An arginine stands out on the helical face of the target, RteC (tetracycline regulation of excision), offering a charged tip for a salt bridge and a long stem to pack against. Our binder, a 92-residue miniprotein, meets this face with three strands.

Target sequence: MFEKTMSIFSENVESLIQSGKPDLKKAEDGISLCIKILSKLQKQVDKDDFENTQAEIEFFKNIKPLPMSYLIYFTEVRSCELKLPKVGNSHKVRYLEKEVKKINRFFSENNSFVNYMEQNHNYLDPQFFSRSGKMDFSFSPTINYYQNPEFSTSHDMLWSKVQALYRYIHYIREKLELIQPGSSGDFRERQPNLLLWSGSKTSLVEVIYGLYLKGDINHGTADLKTLISAFEDFFNIKLDNYHKTYSEMRARKDPRSKYLHQIAAKLEAKMRQDDEK

Starting binder sequence: SNGLRWVFVKYDKEEDATYIQLVLHDPETDEVLFVDIIVKLNEEKGDYNYYDVYITVKGEDYVIEVIVPSDATFGEFVMKVFEDVVEFVRGQ

Folding the sequences together gives this model.
């Protein structure tokens, strides 16, 4: 009854996921694909109702949730792509960590249902996955159901969201991996006016410590952690363990501030060159 | 149209804004339309809450006012916003 429709959907969604499209376009195309398949499934159910309650449970537990979970997944990805901060890796990480916290809260709040499904129980399936057993309670405020009672049950959307969020966590992890410090510059968000630090991290930390100690930023009231974070955002770089870097600089042979001396030398040489013009 | 309607709702506590994605599918034309909606409380007055509703559809931005009873459930709030936005979009 649904086998051909689901086979075509599975092929089409796999092809889309494997495509090289940008994540926003992929998400929008995925939403369109899922909406169209769900509309087709709804028409099939409207035309030819289920043979019995077992067939109804099979549909709402195992058939509808596949395209529905992808619909929720692509919706979450689209929302993330539209809302993710455009500038600053620390801002992007902060946004994505908030998303993970929301996901963890969802699983915590729905722990018994998730355990029921993961343990392959079925004793509540008539209540969860038949329309006659529909319970009048809602998901979290971040999810709203399609409101056709003849095409939804009390838990078909919840089960779909559980599966969607497993996929969305993976998307978040991939995004975080692309943002991580120490990756090649090829994975940083590219903007025509973005500046990249092409020197060593140690050299940048040396400059930041020098500025901090000189005290000319915020009349000397800016703390080191604030300055580190500002330069991380400006150059799209992570400077974790900067205290360790400072200790390593202290252990150097003379001069301990070799990069600052190099900067001073380059500036003096340029001024001498310009004087001879 | 009698097509499937997808409504996704996300509340942002820091901005005090409700984000609604409405996706409309017309099964006769096979067209899919994205309607992005931002709902912000403007004023509480008497027994009603007054919302500014920002709508983006087909690359164009619009603003409408939606008035919801102050005792409405979240579902009633979403349905009122949904109904008013659909009516507005149809009138375009």
């Amino acid at each position: 009854m649904f086998e051909k429709t689901m086979s075509i959907f599975s092929e089409n969604v796999e092809s889309l996921i494997q495509s090289g499209k940008p994540d926003l376009k992929k998400a929008e195309d995925g939403i369109s694909l899922c909406i169209k398949i769900l509309s087709k499934l709804q028409k099939q159910v409207d035309k030819d109702d289920f043979e019995n309650t077992q067939a109804e449970i099979e549909f709402f537990k195992n058939i509808k949730p596949l395209p529905m979970s992808y619909l929720i997944y692509f919706t979450e990805v689209r929302s993330c792509e539209l809302k993710l901060p455009k500038v600053g890796n620390s801002h992007k990480v902060r946004y994505l960590e908030k998303e993970v916290k929301k996901i963890n809260r969802f699983f915590s709040e729905n722990n018994s249902f998730v355990n029921y499904m993961e343990q392959n129980h079925n004793y509540l399936d008539p209540q969860f996955f038949s329309r006659s057993g529909k319970m009048d309670f809602s998901f979290s405020p971040t999810i709203n159901y399609y409101q056709n009672p003849e095409f939804s049950t009390s838990h078909d959307m919840l089960w779909s969201k559980v599966q969607a969020l497993y996929r969305y966590i993976h998307y978040i992890r991939e995004k975080l991996e692309l943002i991580q410090p120490g990756s090649s510059g090829d994975f940083r968000e590219r903007q025509p006016n973005l500046l990249l630090w092409s020197g060593s991290k140690t050299s940048l930390v040396e400059v930041i410590y020098g500025l901090y100690l000189k005290g000319d930023i915020n009349h000397g009231t800016a703390d080191l952690k604030t300055l580190i974070s500002a330069f991380e955002d400006f150059f799209n770089i992570k400077l974790d363990n900067y205290h360790k870097t400072y200790s390593e600089m202290r252990a150097r042979k003379d001069p301990r501030s070799k990069y600052l001396h190099q900067i001073a030398a380059k500036l003096e040489a340029k001024m001498r060159q310009d004087d001879e013009k | 149209s009698n097509g499937l309607r997808w409504v996704f709702v996300k509340y942002d506590k820091e901005e005090d804004a409700t984000y609604i994605q409405l996706v409309l599918h017309d099964p006769e034309t096979d067209e899919v339309l994205f309607v992005d909606i931002i709902v912000k409380l403007n004023e509480e007055k008497g027994d009603y809450n007054y919302y500014d509703v920002y709508i983006t559809v087909k690359g164009e931005d619009y603003v409408i006012e939606v008035i919801v009873p102050s005792d409405a459930t979240f579902g009633e709030f979403v349905m009122k916003v949904f109904e008013d936005v659909v009516e507005f979009v149809r009138g375009q």

At the outset, the binder's Gln21, Phe34 and Asp36 gather around that arginine, Arg78. Each candidate mutates the template, meaning the best binder so far, and is compared with it. Nothing here is measured; every structure and outcome is computed.

## Candidate 1: Q21F

Would the Q21F variant be preferred over the starting template for engaging the target?

Prediction: Yes, it should bind better. On the binder's second strand, Gln21 hydrogen-bonds to target Arg78. Phenylalanine gives up that bond but still lies against the arginine, and also reaches target Ile31 and Thr75. Covering this largely nonpolar patch plausibly outweighs the lost bond. Q21F joins the template.

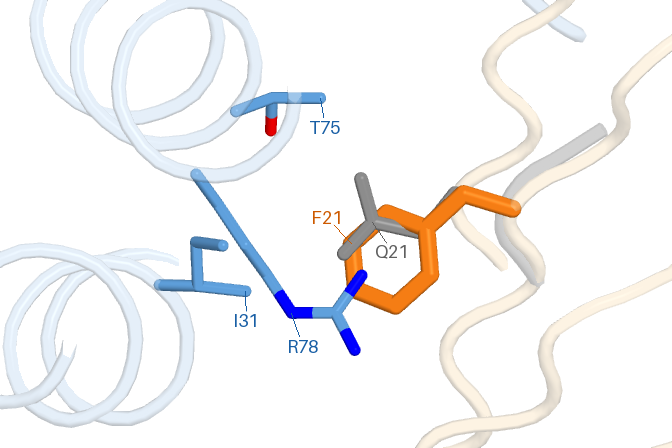
Q21F, with the old side chain in gray, the new one in orange, and target Ile31, Thr75 and Arg78 in blue. Here and below, any dashes link polar atoms that lie close in one sampled model; the text counts only contacts that most of the models share.

## Candidate 2: K10H+V23W

Is K10H+V23W likely to hurt the interaction with the target?

Prediction: Yes, it likely hurts a great deal. Binder Lys10 forms salt bridges with target Glu76 and Glu99 and a hydrogen bond to Ser79, all of which histidine loses. Binder Trp23 keeps valine's contacts with target Ile31 and Ile35 and adds Thr75, but the binder shifts. Lost charge pairing, added bulk or both could be responsible. The template stands.

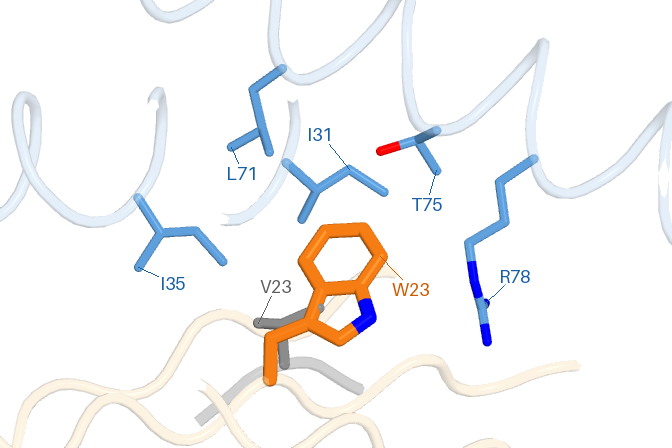
V23W beside target Ile31, Ile35, Leu71, Thr75 and Arg78.

## Candidate 3: F21A+D36F

Does F21A+D36F enhance binding to the target?

Prediction: No, it sharply reduces modelled binding. Alanine removes the ring resting on target Ile31, Thr75 and Arg78, while D36F removes the third-strand carboxylate that pairs with Arg78. The variant cannot be placed reliably, so its contacts are unknown, and blaming either loss is an inference. Neither mutation is kept.

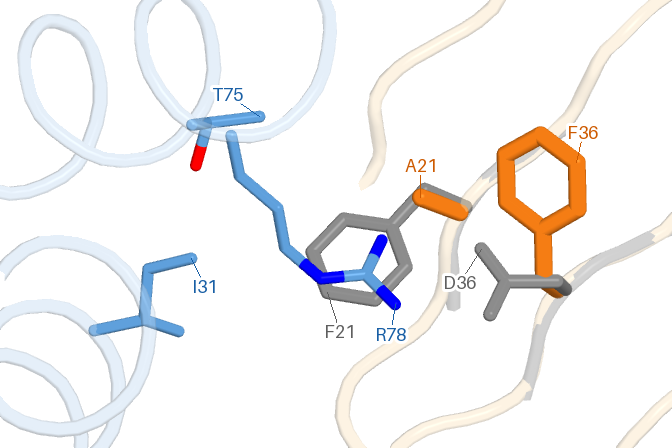
F21A+D36F laid onto the template's pose, with target Ile31, Thr75 and Arg78.

## Candidate 4: F21Q+F34K

Would F21Q+F34K be preferred over the template?

Prediction: No, the template is expected to bind far better. Binder Gln21 touches target Arg78 but lets go of Ile31 and Thr75. On the third strand, Lys34 retains contact with target Glu28 and Ile31 and adds a hydrogen bond to Ser32. Undoing Q21F probably explains part of the drop, and a charge beside nonpolar Ile31 may add to it.

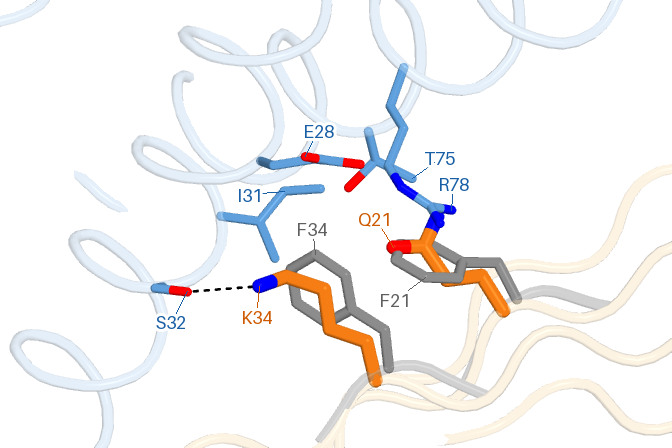
F21Q+F34K among target Glu28, Ile31, Ser32, Thr75 and Arg78.

## Candidate 5: F8N

Is F8N likely to weaken the interaction?

Prediction: No, it probably stays about the same. On the binder's first strand, Phe8 rests against target Thr75 and Glu76. Asparagine touches target Thr75 and Tyr145 and hydrogen-bonds to the backbone of Asn144, while binder Lys10 loses its salt bridge to target Glu99. Gains and losses seem to cancel, and Phe8 stays.

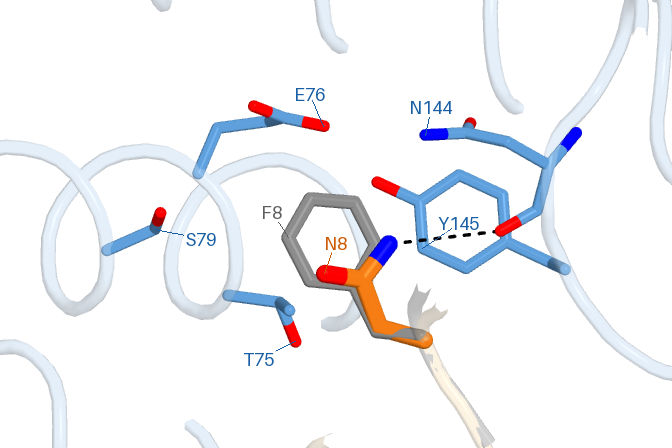
F8N with target Thr75, Glu76, Ser79, Asn144 and Tyr145.

## Candidate 6: F34L+F82L

Does F34L+F82L strengthen binding?

Prediction: No, computed binding is essentially unaltered. The binder's smaller Leu34 keeps target Glu28 but no longer reaches Ile31. In the binder's helix, Leu82 loses phenylalanine's contact with target Phe137. Neither ring appears essential here, but the template keeps both.

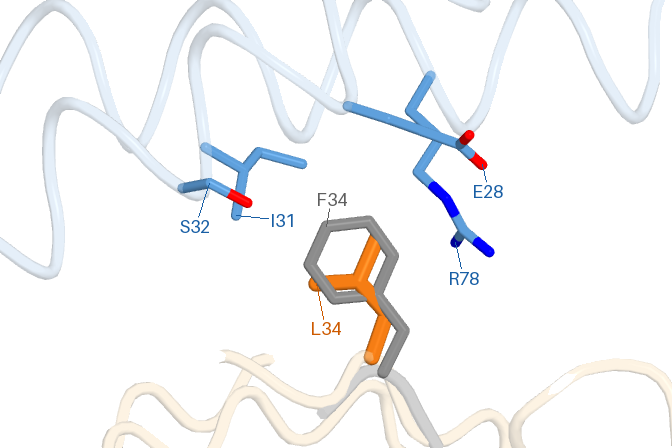
F34L near target Glu28, Ile31, Ser32 and Arg78.

## Candidate 7: L4S

Would L4S engage the target better than the template does?

Prediction: No; neither is expected to bind better. Leu4, in a binder loop, leans on target Ile35 and Leu38, whereas serine only grazes Ile35. The binder shifts, and its Trp6 picks up target Leu38 while losing other contacts. That rearrangement may compensate. Leu4 remains.

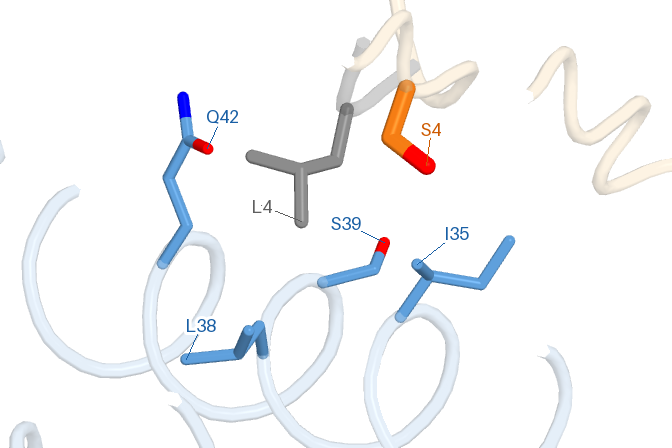
L4S beside target Ile35, Leu38, Ser39 and Gln42.

## Candidate 8: V7L

Should we expect V7L to hurt the interaction?

Prediction: No, it probably changes little. Val7, on the binder's first strand, only brushes the target loop from Asn144 to Tyr146. Leucine settles against target Phe139 and Tyr146, with a backbone hydrogen bond to the latter. These added contacts do not explain the tie. V7L is not kept.

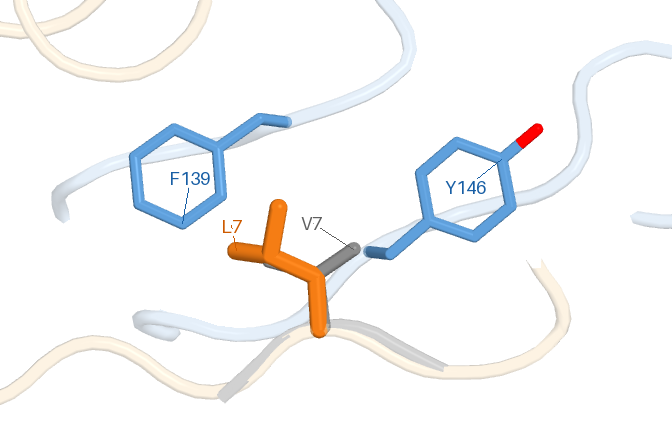
V7L with target Phe139 and Tyr146.

## Candidate 9: V32D

Does V32D enhance binding?

Prediction: No, modelled binding is about the same. Val32, on the binder's third strand, touches target Ser32 and Lys36. Aspartate makes no lasting contact, even with that lysine nearby, which suggests that the position contributes little. The template is unchanged.

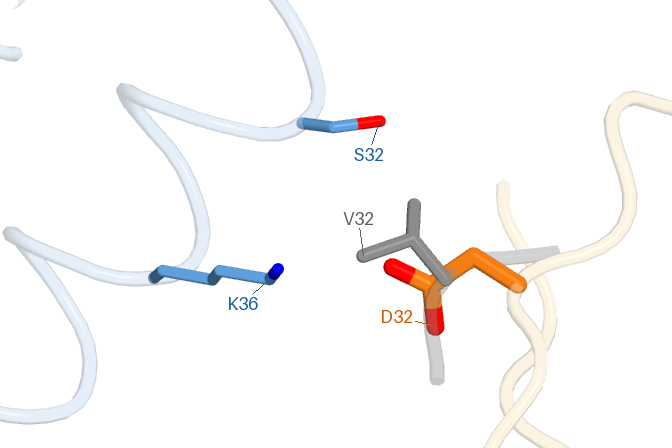
V32D near target Ser32 and Lys36.

## Candidate 10: F8R+F34Y

Would F8R+F34Y be favored over the template?

Prediction: No, the template should bind better. Binder Arg8 turns phenylalanine's contact with target Glu76 into a salt bridge, but also approaches the like-charged Lys83. Binder Tyr34 keeps the ring's contacts and adds a hydrogen bond to the backbone of target Glu28. Repulsion, or the cost of stripping water from polar groups, may outweigh the new bonds. Neither mutation can be singled out, and both are dropped.

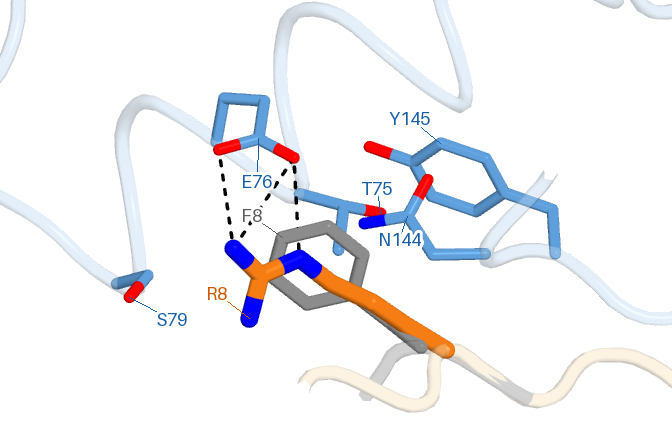
F8R among target Thr75, Glu76, Ser79, Asn144 and Tyr145.

## Candidate 11: F21H

Is F21H likely to harm the interaction?

Prediction: No, it probably holds about level. Binder His21 trades phenylalanine's packing against target Ile31, Thr75 and Arg78 for a hydrogen bond to Ser79. The binder moves, bringing its Val7 onto target Ile35 as its Leu4 and Trp6 leave that residue. The exchange appears even, so Phe21 stays.

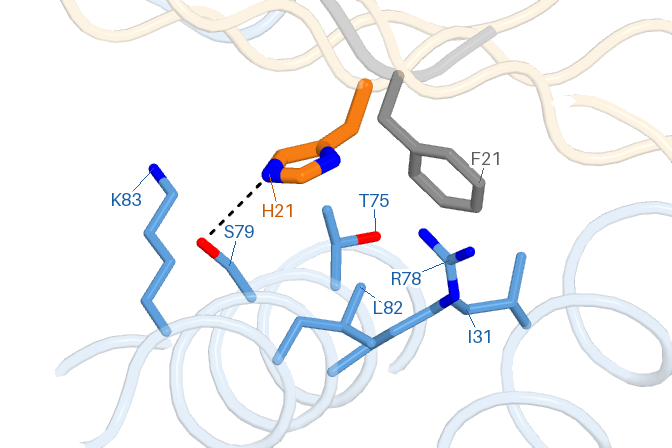
F21H with target Ile31, Thr75, Arg78, Ser79, Leu82 and Lys83.

## Candidate 12: F21Y

Does F21Y improve binding to the target?

Prediction: Yes, it enhances computed binding. Binder Tyr21 also leaves phenylalanine's patch, resting instead against target Ser79. The binder shifts again: its Leu4 and Trp6 release target Ile35, its Val7 takes their place, and its Phe8 meets target Leu71. Binder Val9 gains a backbone hydrogen bond with target Tyr146. The benefit may come from this overall seating, although histidine produces a similar shift without a gain, so the contacts explain it only partly. F21Y enters the template.

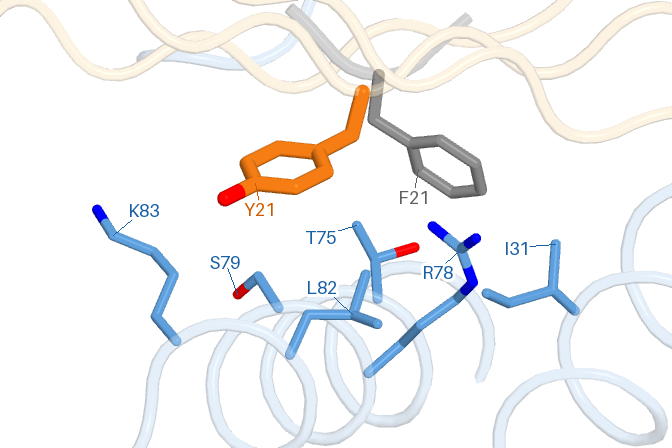
F21Y with target Ile31, Thr75, Arg78, Ser79, Leu82 and Lys83.

## Candidate 13: V9M+F82I

Would V9M+F82I be preferred over this template?

Prediction: Yes, it is expected to bind better. On the binder's first strand, Met9 preserves valine's backbone bond to target Tyr146, and its longer, flexible side chain nestles against that residue and Phe139. Binder position 82 has no persistent target contact before or after. Methionine's packing is a plausible cause, but neither mutation is tried alone. Both are carried forward.

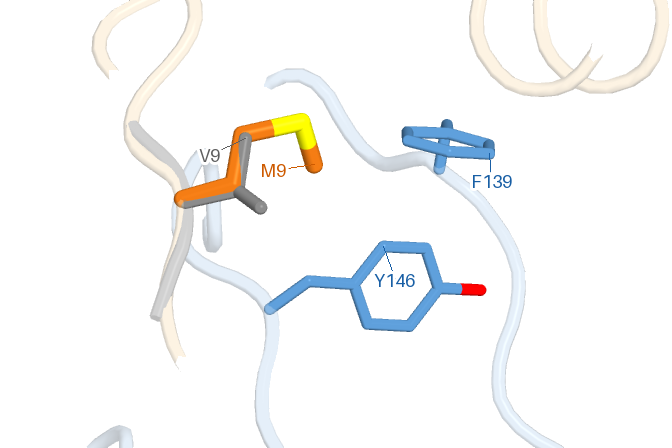
V9M beside target Phe139 and Tyr146.

## Candidate 14: M79S

Is M79S likely to hurt the interaction?

Prediction: No, it probably stays much the same. Met79, in the binder's helix, lies against target Phe139, while serine only skims it and Phe137. Other binder residues also cover Phe139, which may make the methionine dispensable. The template keeps Met79.

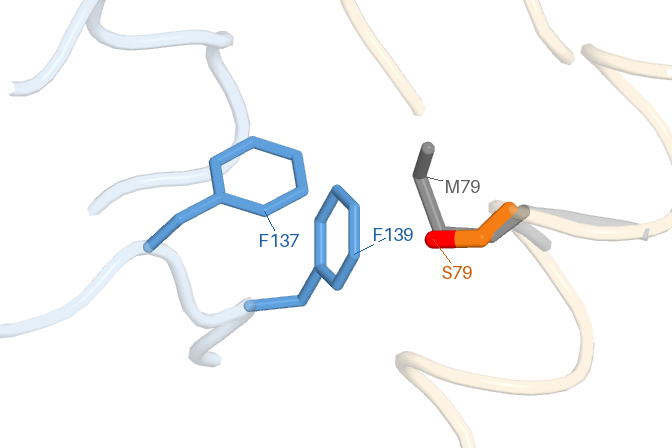
M79S near target Phe137 and Phe139.

## What the target wants

The best design is candidate 13, which carries V9M+Q21Y+F82I relative to the start. It is predicted to bind far better than the starting binder, with a confidently modelled interface.

Final binder sequence: SNGLRWVFMKYDKEEDATYIYLVLHDPETDEVLFVDIIVKLNEEKGDYNYYDVYITVKGEDYVIEVIVPSDATFGEFVMKVIEDVVEFVRGQ

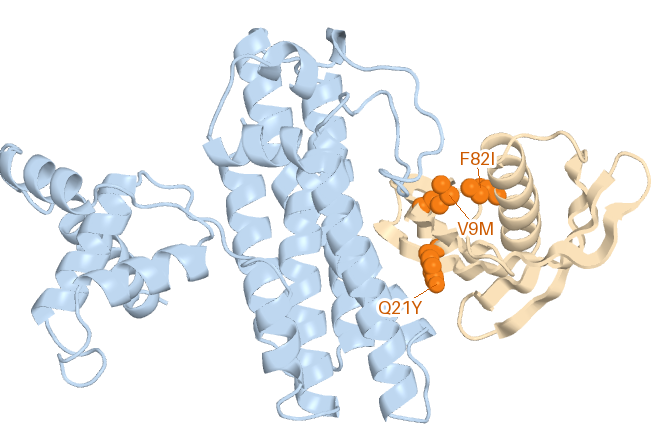
The whole final complex, with the target in pale blue, the binder in pale orange and side chains that differ from the start as orange spheres.

Against the target's helices, the predictions favor an aromatic ring at binder position 21: tyrosine leads, phenylalanine and histidine roughly tie, and glutamine trails. Nonpolar binder residues Val7, Val23 and Phe34 cover the patch formed by target Ile31 and Ile35. The favored design also retains salt bridges from binder Lys10 to target Glu76 and from binder Asp36 to target Arg78.

Along the target's loop, the predictions favor backbone pairing through binder positions 9 and 11, with hydrophobic cover for target Phe139 and Tyr146. Binder Met9 supplies such cover, though its gain is seen only alongside Ile82. Binder positions 4, 7, 8, 32 and 79 each tolerate a substitution without benefit.

The combinations to avoid are those that remove the ring at binder position 21 while changing Phe34 or Asp36, replace Lys10 while enlarging Val23, or put arginine at 8 with tyrosine at 34. An extra hydrogen bond or salt bridge does not by itself promise better predicted binding.